Substitutions in a nanobody designed against a Massilia DUF600 protein

The target was a DUF600 domain-containing protein from unclassified Massilia.

Target sequence: MNQTMSEEFYQKIGSEALSWVEDYGGKMLVYAELDDGFIAASMVYESKTPGEATFKFCPSELQDVITSFWENWNKTAGNKTWKVLIYLINSDDFSIDLIYPDQIDPNETATDRRTRIFKSHFPSSRIDYSDPELDDDN

Starting nanobody, numbered sequentially along the chain: QVQLQESGGGLVQPGGSLRLSCAASGTTLFLGRVGWYRQAPGKERELVASISFTGRTEYAESVEGRFTISRDNVKNTLYLQMNSLKPEDTAMYYCRDDRRKSWGQGTQVTVSS

Structure prediction before any mutation:
């Protein structure tokens, strides 16, 4: 994947993630873990109320964009397959970290890694892990 | 190589409308702040409108309510809808990509009866 194609995916991930949040306070982190036929993606974003942040699972639309990025990355000669995407939006800027399998502690579960990364980036925020939407039978 | 190409300028009567476009190649236009600037003869180039990575817009006071900046991420194109045009809007209009520090060539807008 050349630099221009990667930048197109960076833009798509950012705009898709921003479209799914409400009461957005200017900071968001998307965490995604991928393998063949598998994606687990979550996000934390700050509300406009200082010190408050919300966890949610990424909608399928955002997961599809991230999966497309991963698949196109893997088709590019010379690219090493990454396993974890960390996409941070802070104010009006973004950053991306790609974590490769040899950088992953095999004794750390995916859930513990995700939680550690969210807490490290939101150290002054109370992260609400409850589902703001009711997952009831209706 | 980054290239920005404006189009859509022209001659229009007061009260008329124009839509400017800025197509970009060699860059993904919306990873940073992008905007429209204008320069009238004998004046300094001034910001007209801009849009940030997260979609926040800014407008010069003289155009607010009359002009609308927008973007199409798929087409990699920036737009400026200009309504209720006045003679004082006469200028060369430029597209700028702040991240790449790049300018387009400009498109002339002339508002006269």
């Amino acid at each position: 994947m050349n630099q221009t194609m990667s930048e197109e995916f960076y833009q798509k991930i950012g705009s898709e993630a921003l479209s799914w949040v409400e009461d957005y306070g200017g900071k968001m982190l998307v965490y995604a873990e991928l393998d063949d036929g598998f994606i687990a993606a979550s996000m934390v974003y700050e509300s406009k109320t200082p010190g408050e942040a919300t966890f949610k699972f990424c909608p399928s639309e955002l997961q599809d964009v991230i999966t497309s990025f991963w698949e196109n990355w893997n088709k590019t000669a010379g690219n090493k397959t990454w396993k974890v995407l960390i996409y941070l939006i802070n104010s009006d800027d973004f950053s991306i970290d790609l974590i490769y399998p040899d950088q992953i502690d095999p004794n750390e579960t995916a859930t513990d890694r995700r939680t550690r990364i969210f807490k490290s980036h939101f150290p002054s925020s109370r992260i609400d892990y409850s589902d703001p939407e009711l997952d009831d039978d209706n | 190589q980054v290239q920005l190409q404006e189009s859509g300028g022209g001659l229009v009567q007061p009260g008329g409308s124009l839509r400017l476009s800025c197509a970009a190649s060699g860059t993904t236009l919306f990873l940073g702040r992008v905007g429209w600037y204008r320069q009238a003869p004998g004046k300094e180039r001034e910001l007209v409108a801009s849009i940030s990575f997260t979609g926040r817009t800014e407008y010069a006071e003289s155009v607010e309510g009359r002009f609308t900046i927008s973007r199409d991420n798929v087409k990699n194109t920036l737009y400026l809808q200009m309504n209720s045009l006045k003679p004082e809007d006469t200028a060369m209009y430029y597209c700028r990509d702040d991240r790449r520090k790049s300018w387009g060539q400009g498109t002339q807008v002339t508002v006269s009866s």

All structures were predicted, and every binding outcome was computed from their interfaces rather than measured.

The first mutant changed nanobody threonine 28 to isoleucine and arginine 100 to serine, and ranked far worse than the starting sequence. In CDR1, Thr28 had rested against target Glu7 and Gln11, while Arg100 in CDR3 had formed a salt bridge with Glu7. The mutant could not be placed reliably on the target. Losing a positive charge beside the glutamate may have contributed, although the substitutions were not tested separately.

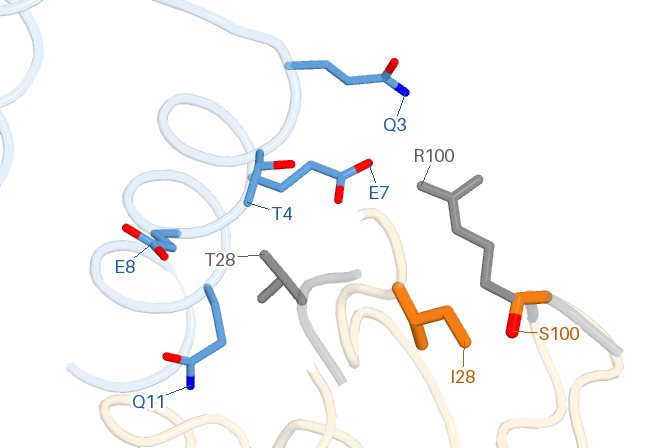
Threonine 28 to isoleucine and arginine 100 to serine, overlaid on the earlier pose, with old side chains in gray, new ones in orange and target Gln3, Thr4, Glu7, Glu8 and Gln11 in blue. The close-ups each come from a single predicted structure, whose polar contacts are dashed; the text follows the consensus of the predictions, so the two can differ.

With serine 52 changed to aspartate and arginine 99 to isoleucine, the modelled interaction became much weaker. Ser52 in CDR2 had hydrogen-bonded to target Asp92, and Arg99 had paired with target Glu7. No dependable binding mode emerged, plausibly because the new carboxylate repelled Asp92 or because isoleucine could not form a salt bridge.

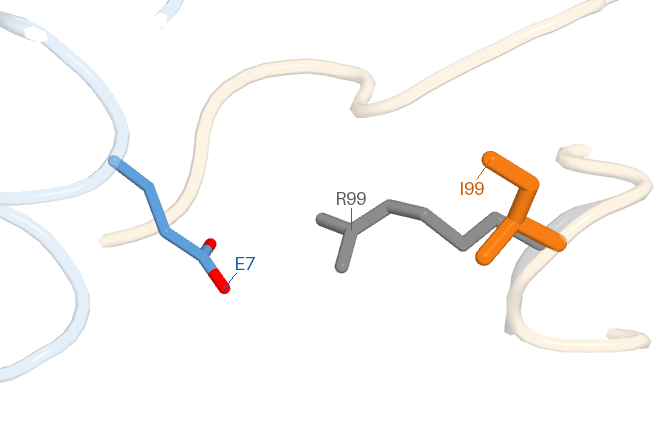
Arginine 99 to isoleucine, overlaid on the earlier pose beside target Glu7.

Changing phenylalanine 53 to tryptophan and arginine 99 to tyrosine had a strongly negative predicted effect. Phe53 in CDR2 had lain against Ile89 and Phe94, hydrophobic residues on the target's strands. The larger indole may have fitted poorly there, and tyrosine removed a charge near target Glu7, but the model was too uncertain to distinguish these explanations.

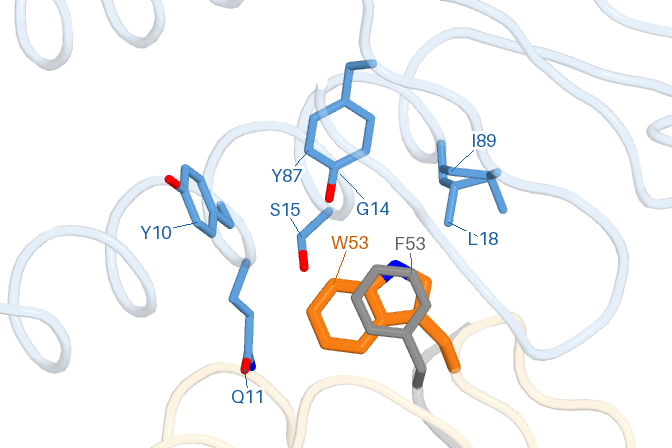
Phenylalanine 53 to tryptophan among target Tyr10, Gln11, Gly14, Leu18, Tyr87 and Ile89.

A mutant carrying threonine 28 to serine and phenylalanine 30 to tyrosine was predicted to bind far more weakly, so the starting design remained the parent sequence. Serine removed a methyl group from the side chain lying against target Glu7 and Gln11, and tyrosine added a hydroxyl to a ring that had only grazed Gln11. The complex became poorly defined, a larger effect than these contacts readily explained.

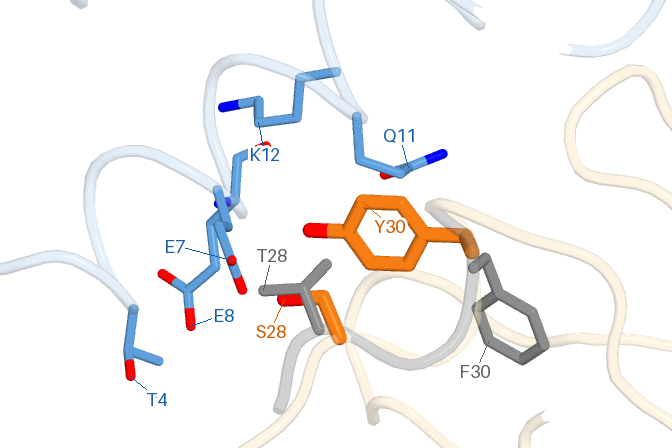
Threonine 28 to serine and phenylalanine 30 to tyrosine, overlaid on the earlier pose near target Glu7, Glu8, Gln11 and Lys12.

The combination of threonine 27 to alanine and serine 52 to tyrosine ranked better and became the parent sequence. Tyr52 gave up the serine's hydrogen bond to target Asp92 but still lay against that residue, perhaps offering it a broader surface. Ala27 brushed target Glu7, whereas Thr27 had made no lasting contact. Elsewhere in the nanobody, Thr28 gained a backbone hydrogen bond to Glu7, and Leu31 lost contact with target Tyr10. These changes suggested a small shift of CDR1, though neither substitution could be credited alone.

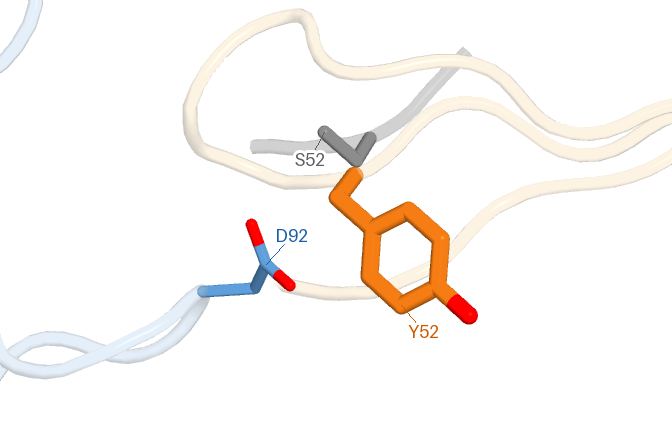
Serine 52 to tyrosine beside target Asp92.

On this background, threonine 54 to isoleucine with arginine 56 to lysine greatly weakened the modelled interaction. Thr54 had touched target Leu18 and Asp92 and hydrogen-bonded to the latter, which also formed a salt bridge with nanobody Arg56. Isoleucine lacks the hydroxyl, and lysine keeps the charge without arginine's flat guanidinium group. Either difference could have explained why the mutant found no reliable position.

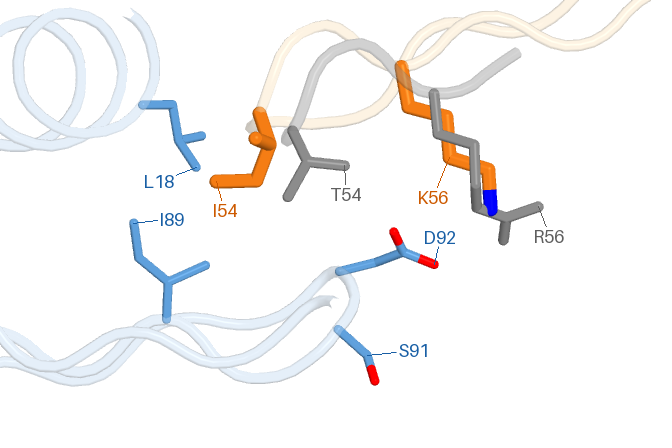
Threonine 54 to isoleucine and arginine 56 to lysine near target Leu18, Ile89, Ser91 and Asp92.

The predicted effect of threonine 28 to valine together with threonine 57 to isoleucine was positive, and both were carried forward. Val28 kept the backbone hydrogen bond to target Glu7 and the packing against Glu7 and Gln11, and also reached Glu8. Valine has nearly the shape of threonine, with a methyl in place of the hydroxyl, which may have suited the aliphatic stems of these helical side chains. Nanobody Phe53 gained contact with target Gly14. Position 57 made no persistent contact before or after, although an indirect contribution remained possible.

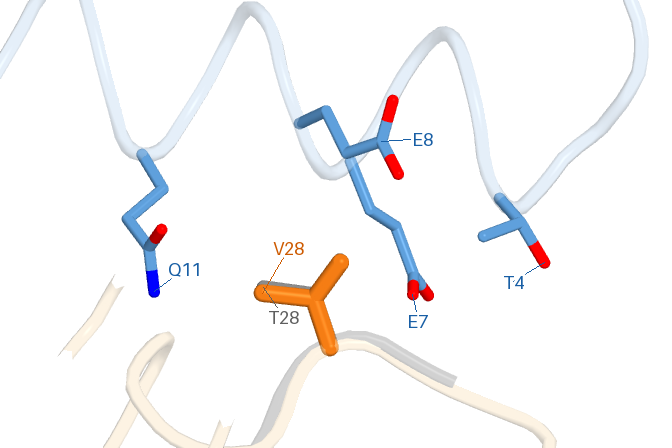
Threonine 28 to valine beside target Thr4, Glu7, Glu8 and Gln11.

Changing valine 28 to asparagine and threonine 54 to tryptophan gave a mutant that ranked far worse than the new parent sequence. Asparagine put a polar amide where valine had fitted against the target helix, and tryptophan put a bulky ring in place of the small hydrogen-bonding residue beside target Leu18 and Asp92. Either may have disturbed the fit, but no trustworthy complex was obtained.

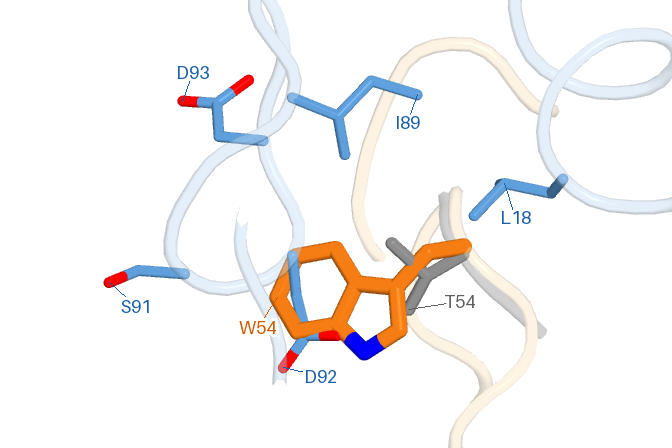
Threonine 54 to tryptophan, overlaid on the earlier pose near target Leu18, Ile89, Ser91, Asp92 and Asp93.

When tyrosine 52 was changed to alanine and arginine 100 to tyrosine, the nanobody was predicted to bind much more weakly. Ala52 still touched target Asp92, and Tyr100 replaced the salt bridge to target Glu7 with a hydrogen bond. Nanobody Arg33 recovered a salt bridge to Asp92 that it had made in the starting design. This apparently did not compensate for the smaller surface at position 52, the altered contact at position 100, or both.

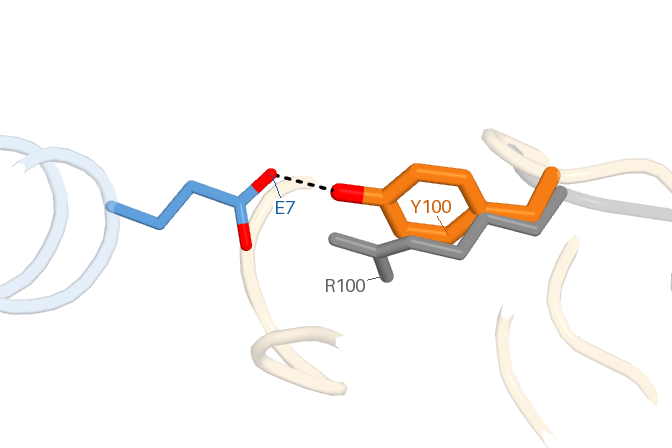
Arginine 100 to tyrosine beside target Glu7.

Leucine 31 to isoleucine, paired with threonine 54 to phenylalanine, had a large negative predicted effect. In the parent sequence, Leu31 touched target Glu7, Gln11, Phe94 and, once again, Tyr10, thereby spanning helix and strand. Moving its branch point toward the backbone may have spoiled this fit, while phenylalanine could not reproduce the hydrogen bond from Thr54 to target Asp92. The mutant's own contacts could not be assigned.

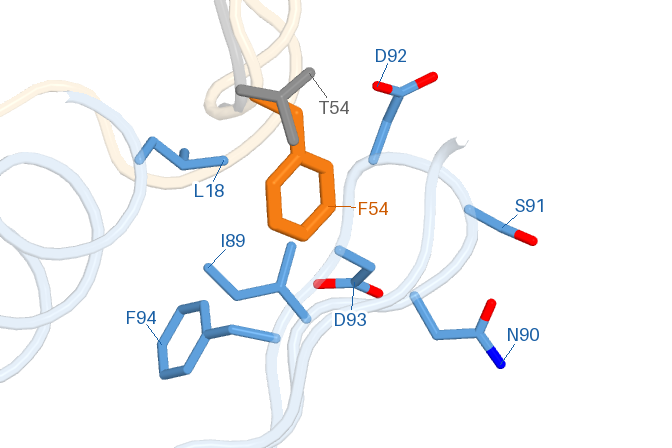
Threonine 54 to phenylalanine, overlaid on the earlier pose near target Leu18, Ile89, Asp92 and Phe94.

With valine 28 to lysine and phenylalanine 53 to isoleucine, the modelled interaction grew far weaker, and the nanobody's placement was uncertain. Phe53 had fitted against target Gly14, Ile89 and Phe94. Glycine leaves room on a helix surface that a flat ring might fill better than isoleucine. Lysine offered a charge complementary to target Glu7 and Glu8, but at the likely cost of valine's compact packing.

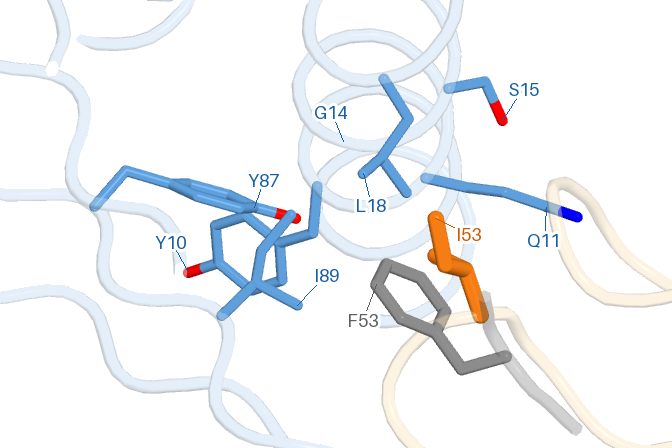
Phenylalanine 53 to isoleucine among target Tyr10, Gln11, Gly14, Leu18, Tyr87 and Ile89.

The mutant combining threonine 54 to tryptophan with arginine 56 to histidine ranked far worse and yielded no convincing complex. Both original side chains had made polar contacts with target Asp92. Tryptophan probably crowded the site, and histidine, being shorter than arginine and mostly neutral, was unlikely to maintain the salt bridge.

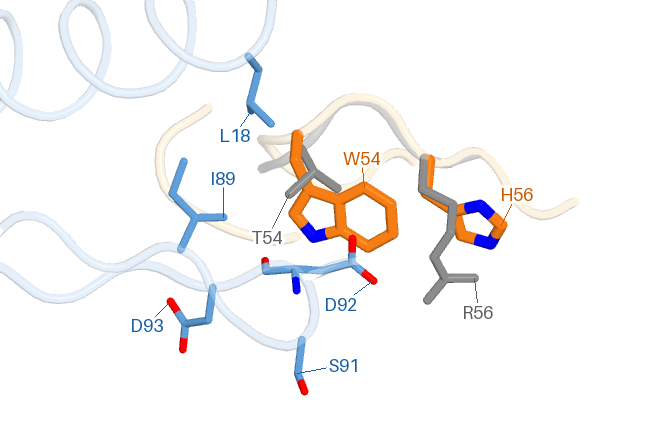
Threonine 54 to tryptophan and arginine 56 to histidine, overlaid on the earlier pose near target Leu18, Ile89 and Asp92.

For valine 28 to histidine with phenylalanine 30 to serine, predicted binding was much weaker. An imidazole may have been too large or polar for valine's place against target Glu7, Glu8 and Gln11. Phe30 had made only glancing contact with Gln11, so any cost of removing it may have involved the shape of CDR1. The binding mode was too poorly defined to confirm either idea.

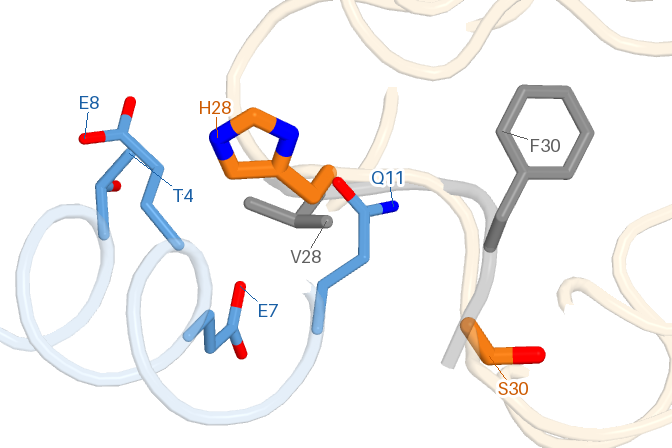
Valine 28 to histidine and phenylalanine 30 to serine, overlaid on the earlier pose near target Thr4, Glu7, Glu8 and Gln11.

The predicted effect of tyrosine 52 to glycine and threonine 54 to serine was strongly negative, and the parent sequence was retained. Glycine removed the ring lying against target Asp92 and may have loosened CDR2. Serine preserved a hydroxyl but lacked the methyl group that probably helped Thr54 meet target Leu18. The nanobody no longer adopted a clear orientation on the target.

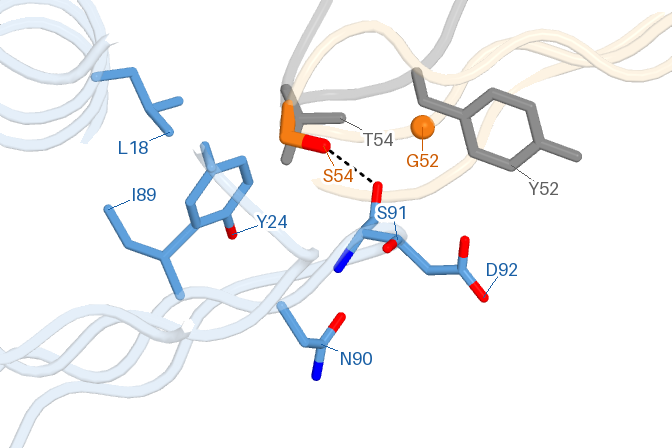
Tyrosine 52 to glycine and threonine 54 to serine near target Leu18, Tyr24, Ile89 and Asp92.

A mutant with arginine 99 to tyrosine and arginine 100 to histidine was predicted to bind more tightly, and both substitutions were kept. Arg99 had by then lost its original salt bridge to target Glu7 and had no stable partner, whereas Tyr99 lay against target Phe94. His100 held Glu7 through a hydrogen bond in place of a salt bridge. The added aromatic contact may have outweighed the lost charge. Tyr99 had also appeared in the poorly ranked Trp53 mutant, suggesting that the tryptophan or the earlier background accounted for that result.

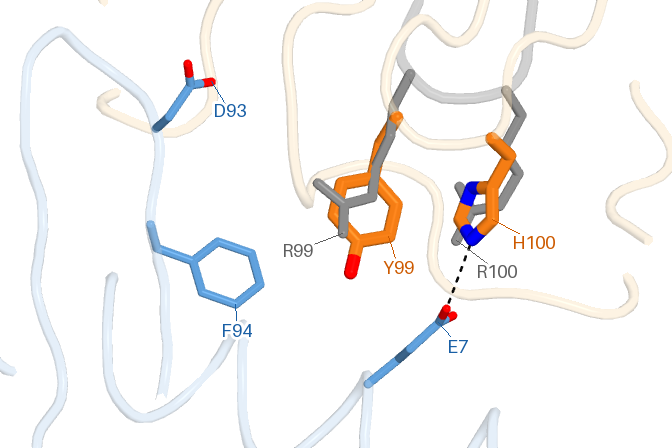
Arginine 99 to tyrosine and arginine 100 to histidine near target Glu7, Asp93 and Phe94.

This mutant was the best design overall. It carried Ala27, Val28, Tyr52, Ile57, Tyr99 and His100, ranked far better than the starting nanobody and had a confidently predicted interface.

Final sequence: QVQLQESGGGLVQPGGSLRLSCAASGAVLFLGRVGWYRQAPGKERELVASIYFTGRIEYAESVEGRFTISRDNVKNTLYLQMNSLKPEDTAMYYCRDDYHKSWGQGTQVTVSS

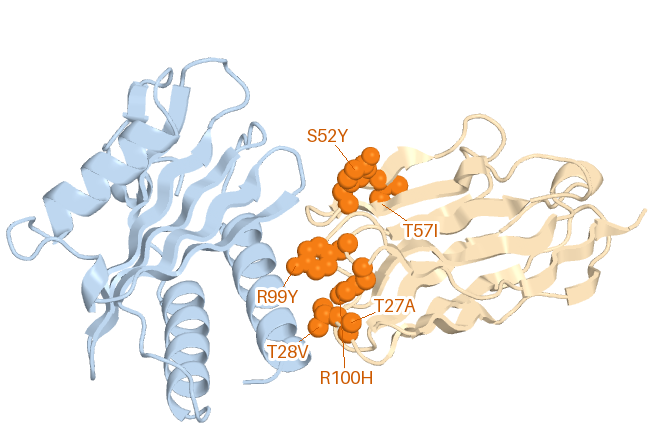
The whole final complex, with the target in pale blue, the nanobody in pale orange and side chains that differ from the start as orange spheres.

Taken together, the predictions favored a binder that covered both the target's helix and the neighboring strand surface. Along the helix, they favored a compact, branched valine at position 28 against target Glu7, Glu8 and Gln11, and a leucine at 31 reaching across to target Phe94. Nanobody Gly26 added a backbone hydrogen bond to target Thr4, and framework Asn73 leaned on Gln11. Phenylalanine at 53 suited the patch formed by target Gly14, Ile89 and Phe94, while in CDR3 the preferred pairing was an aromatic residue at 99 against Phe94 and a hydrogen-bonding histidine at 100 beside Glu7. Around Asp92 in the target's loop, the favored arrangement was a tyrosine ring at 52, a small hydroxyl-bearing threonine at 54 that also reached target Leu18, and a positively charged arginine at 56.

The predictions disfavored mutants that replaced Leu31, Phe53, Thr54 or Arg56, put an acidic residue, alanine or glycine at 52, or put anything larger or more polar than threonine at 28. Because every mutant carried a pair of substitutions, these preferences for individual positions remained inferences.